A tryptophan on one of the target's helices is the landmark of this binding site. Near its broad indole ring lie a valine, a tyrosine and an aspartate, and beyond them runs a stretch of strands and loops bearing both acidic and basic side chains. The target is a bacterial protein, the large polyvalent protein associated domain-containing protein, and the sequence shown may be a single domain of it.

Target sequence: MWHELKISKVEKIEKCVAEYQIWMHTVLPYGKLKIKIYEDQDKTYTGITDVRVRRKFDGEFEGGVGYGKSIEEALEDTIGWFLQVVDMDYPIADYPDGLTENDIEYVGYSDF

Starting minibinder, 76 residues: DYRKREIIRNRVRRLLPGVVSNAKIRLYNKDGKYAYVEPIVKKGKKLSDKNYDEIREIVREQVPDAKVEIEAVQEN

The predicted pose of the binder on its target:
């Protein structure tokens, strides 16, 4: 239906089709991150996190992003990549208590 | 802008995991669409001409018709 809409001056239509709260107290200082899942007009799904992790190499922040052909696939992929971002700079061997407040940044609800 | 940058970064890392460890992305909309991509290249690795074309394609999926500048930086 909306997947076929072509409207002058509209370059892209996407729908936020799901929103999750994900609990990981062993990793995050406040224990929770949010993930929004977006469907595009080609029926592919992209997930993105509200939490960003400070990268060691330049001090800038990076969030999790995932993909799938379903809401569930995109959710799983997003969580997986987020945890990979964490593990790259904050491996459990060196950070047994997880990240601190200074290691993360939240993206505002309207921005992710 | 935030989602576009994170998506581009993520897709570059997934495409080139043996070559690139991360990337910086900057997007500009002044006087037309412009993207600056700074892949962080792993020690002893090099981006091929094909890799440059692939990165441009990834950027243009998010920012159609963007002028793309790619400047690789060697990881220590």
């Amino acid at each position: 239906m909306w997947h076929e809409l072509k409207i002058s001056k509209v370059e892209k239509i996407e729908k936020c089709v799901a929103e999750y709260q994900i609990w990981m107290h062993t990793v995050l200082p406040y224990g929770k991150l949010k993930i929004k899942i977006y469907e595009d007009q080609d029926k592919t799904y992209t997930g993105i996190t509200d939490v960003r992790v400070r990268r060691k190499f330049d001090g800038e922040f990076e969030g999790g992003v995932g993909y799938g052909k379903s809401i569930e696939e995109a959710l799983e992929d997003t969580i997986g990549w987020f945890l990979q971002v964490v593990d790259m700079d904050y491996p459990i061997a060196d950070y047994p208590d997880g990240l601190t407040e200074n290691d993360i940044e939240y993206v505002g609800y309207s921005d992710f | 802008d935030y989602r576009k940058r994170e998506i581009i970064r993520n897709r570059v890392r997934r495409l080139l995991p043996g070559v690139v460890s991360n990337a910086k992305i900057r997007l500009y909309n002044k006087d037309g669409k412009y993207a600056y991509v700074e892949p962080i290249v792993k020690k002893g690795k090099k981006l091929s001409d094909k890799n440059y074309d692939e990165i441009r394609e990834i950027v243009r999926e998010q920012v159609p018709d963007a002028k793309v500048e790619i400047e690789a930086v060697q990881e220590n």

The binder meets this surface mainly through its first helix, with further contacts from its first two strands. All structures and binding effects described here come from computation, and none has been measured. Each design is made from, and compared with, the current lead, meaning the best design so far.

## Design 1: R9E

The R9E form of the binder is predicted to grip the target about as tightly as the starting design. Arg9, on the binder's first helix, rests against target Glu62 but also sits near the like charge of target Arg52. Glutamate removes that repulsion and forms a salt bridge with target Arg55. Meanwhile binder Tyr2, Arg13 and Arg14 each lose some packing, which may cancel the benefit. The starting design remains the current lead.

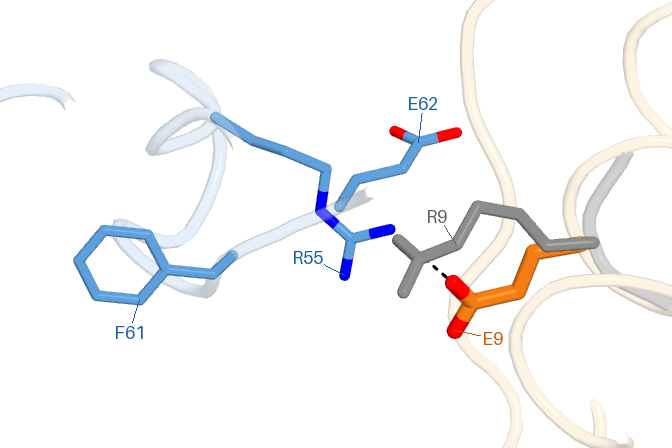
R9E beside target Arg55, Phe61 and Glu62, with the old side chain in gray, the new one in orange and target residues in blue. Here and below, any dashes link polar atoms that lie close in one sampled model; the text goes by what most predictions agree on, which may be fewer bonds.

## Design 2: K33R

The K33R change is neutral for predicted binding. Lys33, on the binder's second strand, pairs with Glu11 in a target loop, and arginine makes the same salt bridge. Either positive group appears to serve, and lysine stays.

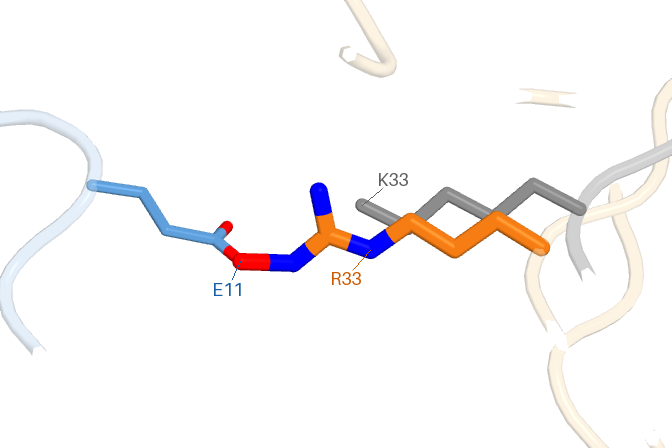
K33R beside target Glu11.

## Design 3: R14Y

The computed effect of R14Y on binding is detrimental. Arg14, on the binder's first helix, forms a salt bridge with target Asp77, donates a hydrogen bond to the backbone of target Val65, and lies against target Tyr67 and Trp81. Tyrosine keeps only the tryptophan contact. An aromatic ring seems a poor exchange for arginine's polar interactions, and the mutation is dropped.

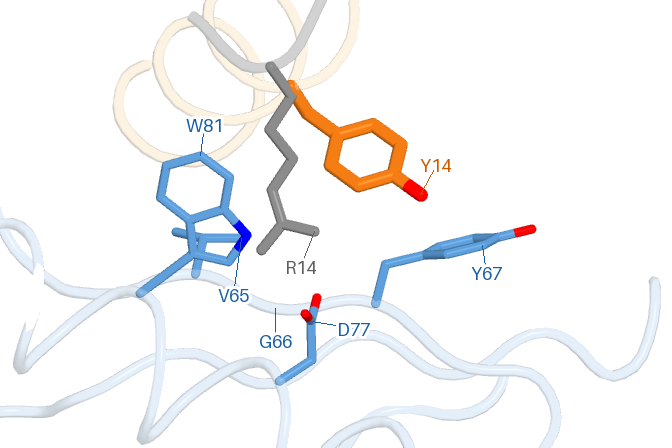
R14Y among target Val65, Tyr67, Asp77 and Trp81.

## Design 4: R13K

Predicted binding improves with R13K. On the binder's first helix, Arg13 pairs with target Glu62 and touches target Met88. Lysine preserves the salt bridge but lies against target Trp81 instead, while binder Glu6 gains contact with target Ile48. The slimmer side chain may be better able to rest its carbons on the indole while offering its charge to the glutamate. This design becomes the current lead.

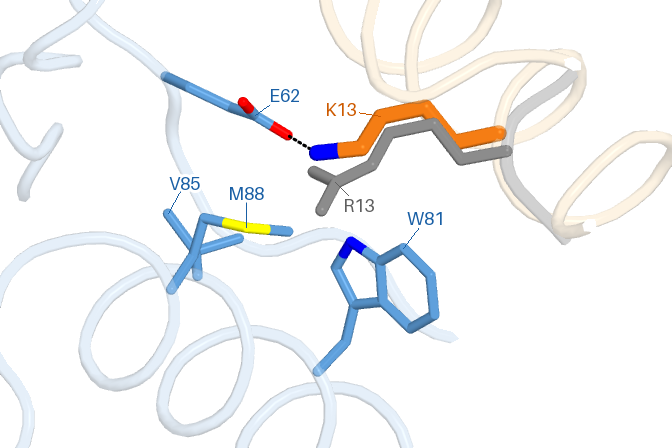
R13K with target Glu62, Trp81, Val85 and Met88.

## Design 5: S21Y

The S21Y form is expected to hold the target about as tightly as the current lead. Ser21, on the binder's first strand, has no lasting contact with the target. Tyrosine reaches target Phe57 and Met88 and forms a hydrogen bond with target Asp89. The contacts do not explain why these additions bring no gain, and serine is retained.

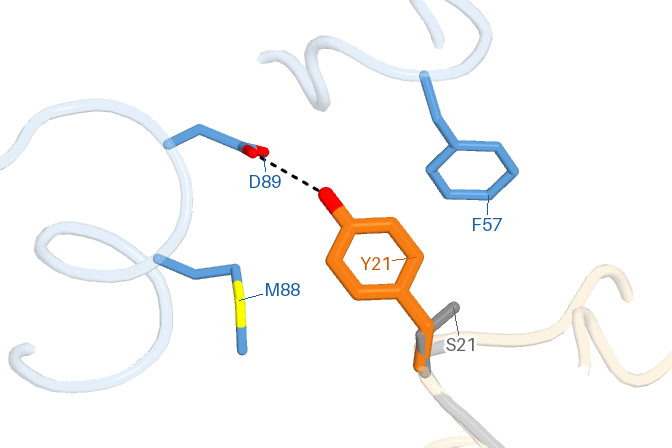
S21Y near target Phe57, Met88 and Asp89.

## Design 6: N22L

The N22L change is predicted to hurt binding. In the current lead, Asn22 on the binder's first strand hydrogen-bonds to target Arg55 and Glu62 and nestles against target Arg55 and Phe57. Leucine is similar in size and keeps the packing, but its side chain cannot form hydrogen bonds. That loss is the likely cost among charged neighbours, and asparagine stays.

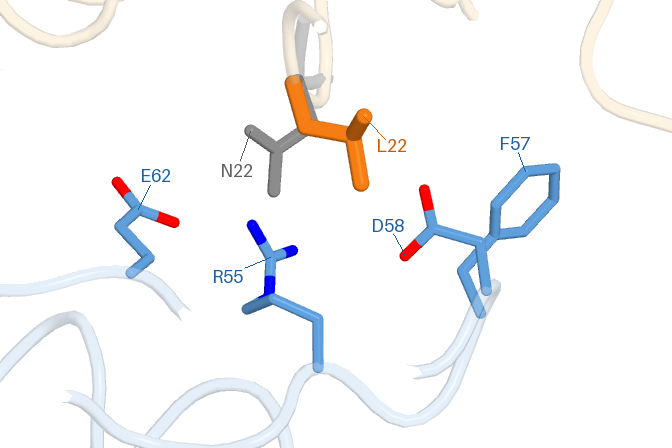
N22L with target Arg55, Phe57, Asp58 and Glu62.

## Design 7: K13Q

The modelled effect of K13Q on binding is unfavorable. Glutamine still touches target Trp81, but it offers target Glu62 a neutral hydrogen bond where binder Lys13 makes a salt bridge. Binder Asn22 also loses its hydrogen bond to target Arg55. The comparison suggests that positive charge matters at position 13, and lysine is kept.

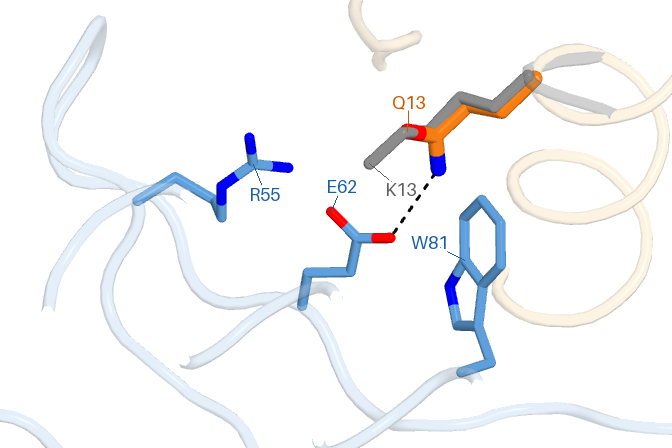
K13Q beside target Arg55, Glu62 and Trp81.

## Design 8: K24L

Computed binding worsens with K24L. Lys24, on the binder's first strand, lies against target Asp58, whereas leucine only grazes target Glu60. Lysine probably suits this acidic patch even without a steady salt bridge, since opposite charges also attract at a distance. The current lead is unchanged.

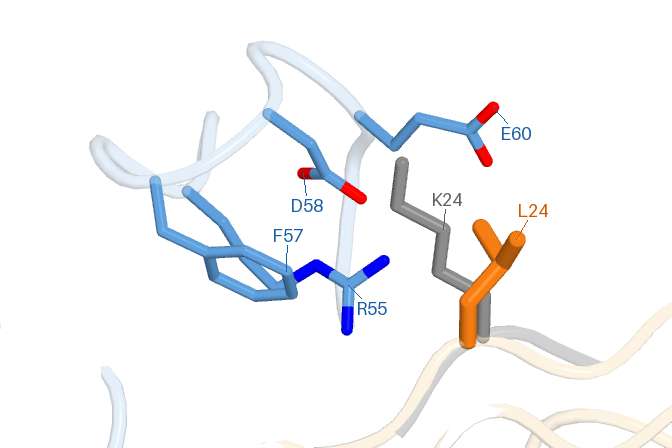
K24L near target Phe57, Asp58 and Glu60.

## Design 9: R14I

The R14I form is predicted to grip the target far less tightly. Isoleucine touches target Trp81 but gives up the arginine's links to target Asp77, Val65 and Tyr67. The loss spreads along the binder helix: Asn10 and Lys13 both leave the tryptophan, and Asn10 loses its hydrogen bond to target Tyr67. A short, branched hydrocarbon apparently neither replaces arginine nor supports its neighbours, and the mutation is discarded.

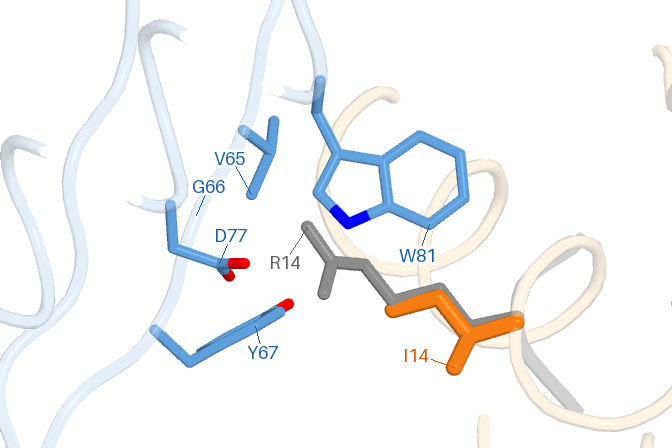
R14I with target Val65, Tyr67, Asp77 and Trp81.

## Design 10: E6D

The E6D change helps predicted binding. Glu6, on the binder's first helix, forms a salt bridge with target Arg52, hydrogen-bonds to the backbone of target Gly63 and touches target Ile48. Aspartate, shorter by a methylene group, keeps the polar interactions and packs against target Glu62 and Gly63 instead. Binder Ile7 now meets target Ile48 and Val65, which suggests that the shorter acid lets the helix settle more snugly. The current lead now carries R13K and E6D.

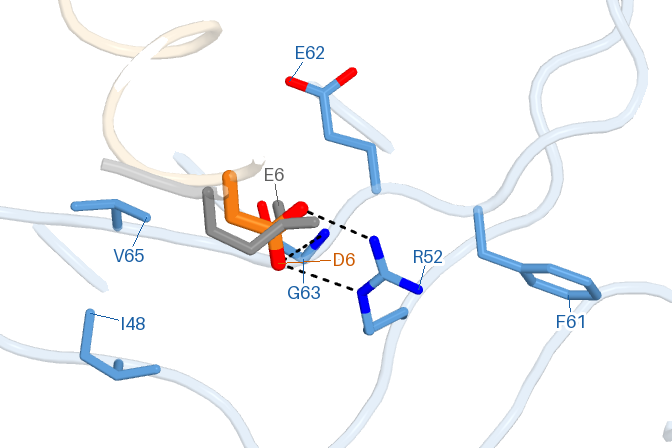
E6D among target Ile48, Arg52, Glu62, Gly63 and Val65.

## Design 11: D6N

The effect of D6N on binding is predicted to be detrimental. Asparagine has nearly the shape of binder Asp6 and retains the hydrogen bond to the backbone of target Gly63, but the salt bridge to target Arg52 disappears. With size almost constant, the missing charge is the likeliest cause. Aspartate stays.

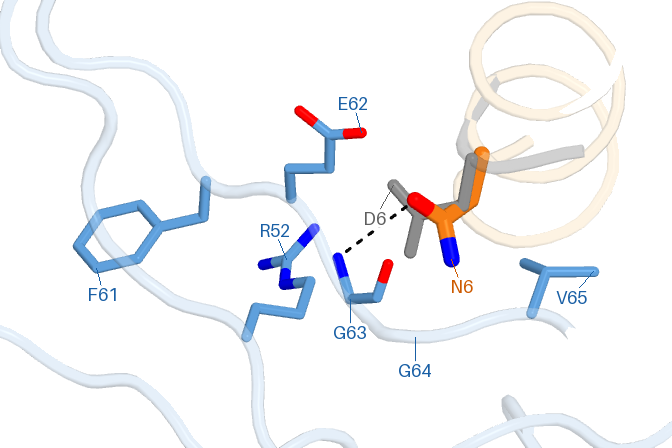
D6N beside target Arg52, Glu62, Gly63 and Val65.

## Design 12: R11E

Modelled binding weakens with R11E. Arg11, on the binder's first helix, leans on target Tyr67, while glutamate finds no stable partner. Binder Asn10 and Arg14 lose their contacts with the same tyrosine. Aromatic faces generally accommodate a cation better than a carboxylate, which may account for the difference. The mutation is not carried forward.

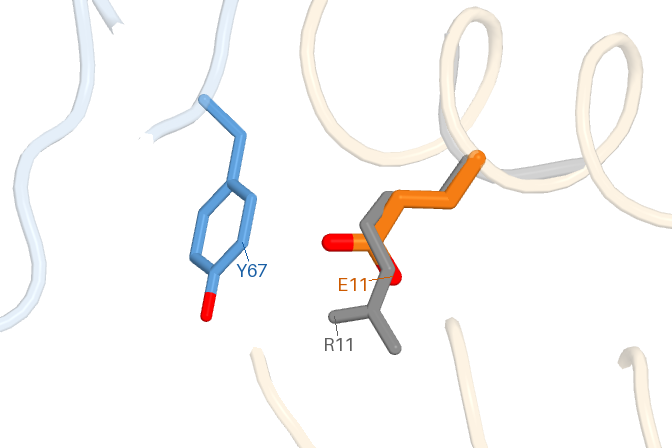
R11E next to target Tyr67.

## Design 13: D6Y

The D6Y form is expected to hold the target much less tightly. Tyrosine touches and hydrogen-bonds to target Arg52, but it lacks the aspartate's salt bridge and its bond to the backbone of target Gly63. Binder Ile7 also parts from target Val65. Added bulk probably compounds the loss of charge, and the current lead keeps Asp6.

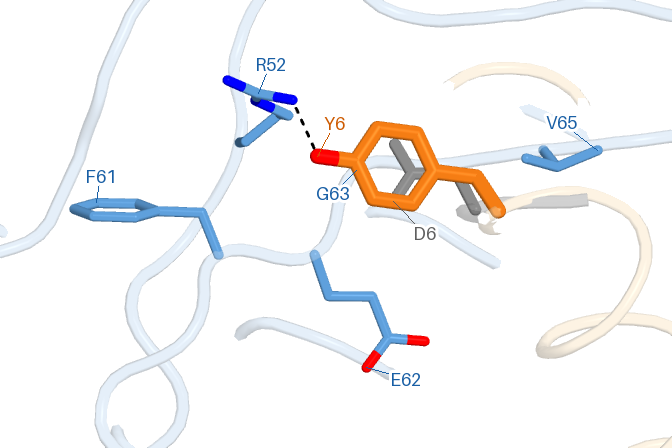
D6Y with target Arg52, Glu62, Gly63 and Val65.

## Design 14: N10T

The N10T change is computed to help binding. Asn10, on the binder's first helix, sits against target Val65 and Trp81 and hydrogen-bonds to target Tyr67 and the Val65 backbone. Threonine keeps the packing without those hydrogen bonds. Elsewhere binder Arg9 gains contact with target Arg55 but loses a bond to the backbone of target Phe61, and binder Arg14 leaves target Tyr67.

The contacts alone do not explain the improvement. One possibility is that threonine costs less to withdraw from water than an amide does, and that its methyl group suits the nonpolar neighbours. N10T joins R13K and E6D in the current lead.

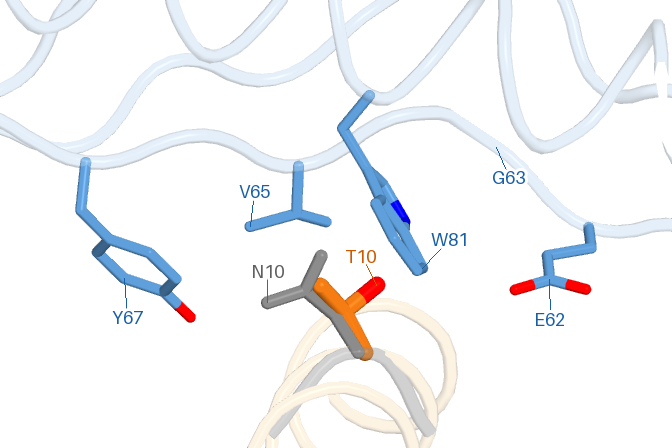
N10T among target Val65, Tyr67 and Trp81.

## Design 15: K13E

The predicted effect of K13E on binding is strongly detrimental. Glutamate remains against target Trp81 and finds a salt bridge with target Arg55, but it places a negative charge beside target Glu62, the partner of binder Lys13. Binder Asn22 also loses its hydrogen bond to target Arg55. Turning attraction into repulsion appears to outweigh the new pairings, including one between binder Arg9 and target Glu62. Lysine is retained.

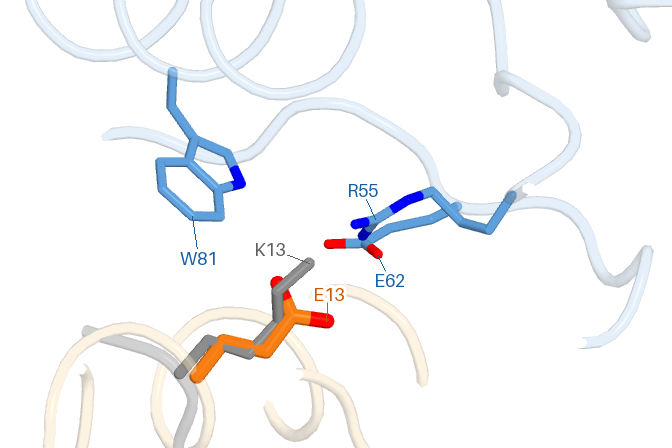
K13E beside target Arg55, Glu62 and Trp81.

## Design 16: R14K

Predicted binding worsens sharply with R14K. In the current lead, binder Arg14 pairs with target Asp77 and rests on target Trp81. Lysine does the same, and binder Asp6 merely loses its packing against target Gly63, so the contacts hardly account for so large an effect. Arginine's flat guanidinium group may fit the carboxylate and indole in a way that lysine's compact ammonium group cannot. Arginine stays.

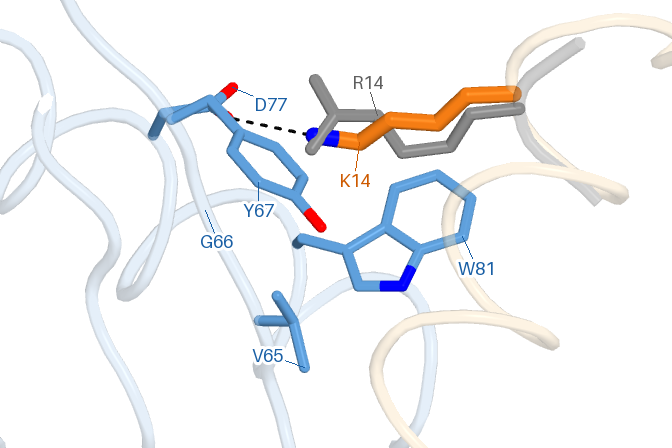
R14K near target Val65, Tyr67, Asp77 and Trp81.

## Design 17: R14E

The R14E form is predicted to grip the target far less tightly. The modelling cannot place this binder reliably, so its new contacts are unknown. Glutamate would presumably replace the attraction between binder Arg14 and target Asp77 with repulsion. The mutation is set aside.

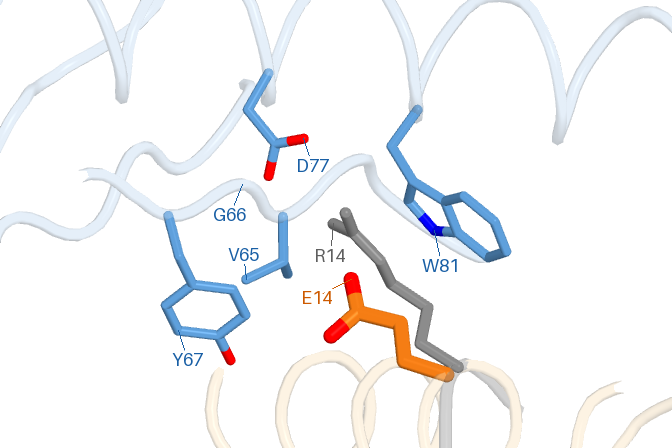
R14E laid onto the earlier design's pose, with target Val65, Tyr67, Asp77 and Trp81.

## The resulting binder

The best design overall is Design 14, which combines E6D, N10T and R13K. Each mutation puts a somewhat smaller side chain on the first helix. Its predicted binding is far better than that of the starting design, and its interface is modelled with confidence.

Final sequence: DYRKRDIIRTRVKRLLPGVVSNAKIRLYNKDGKYAYVEPIVKKGKKLSDKNYDEIREIVREQVPDAKVEIEAVQEN

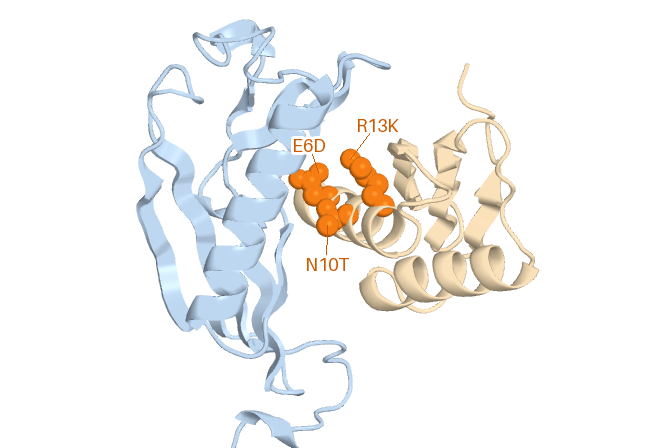
The whole final complex, with the target in pale blue, the binder in pale orange and the side chains changed by E6D, N10T and R13K as orange spheres.

## What the target asks of a binder

The predictions favor an interface carried by binder positions 6, 10, 13 and 14, along one face of the first helix. Position 6 does best with a short acid that reaches target Arg52 and the Gly63 backbone. The other three gather around target Trp81: threonine at 10 also touches target Val65, lysine at 13 pairs with target Glu62, and arginine at 14 pairs with target Asp77. In support, the predictions favor keeping binder Arg11 against target Tyr67, binder Asn22 bonded to target Arg55, and binder Lys24 beside target Asp58.

They disfavor a neutral or bulky residue at binder position 6, loss of positive charge at 13, an acid at 11, leucine at 22 or 24, and every replacement tried at 14. Extra contacts from position 21 bring no predicted benefit. Above all, the modelled site prefers the complementary charge on a side chain of suitable length and shape: aspartate over glutamate at 6, lysine over arginine at 13, and arginine over lysine at 14.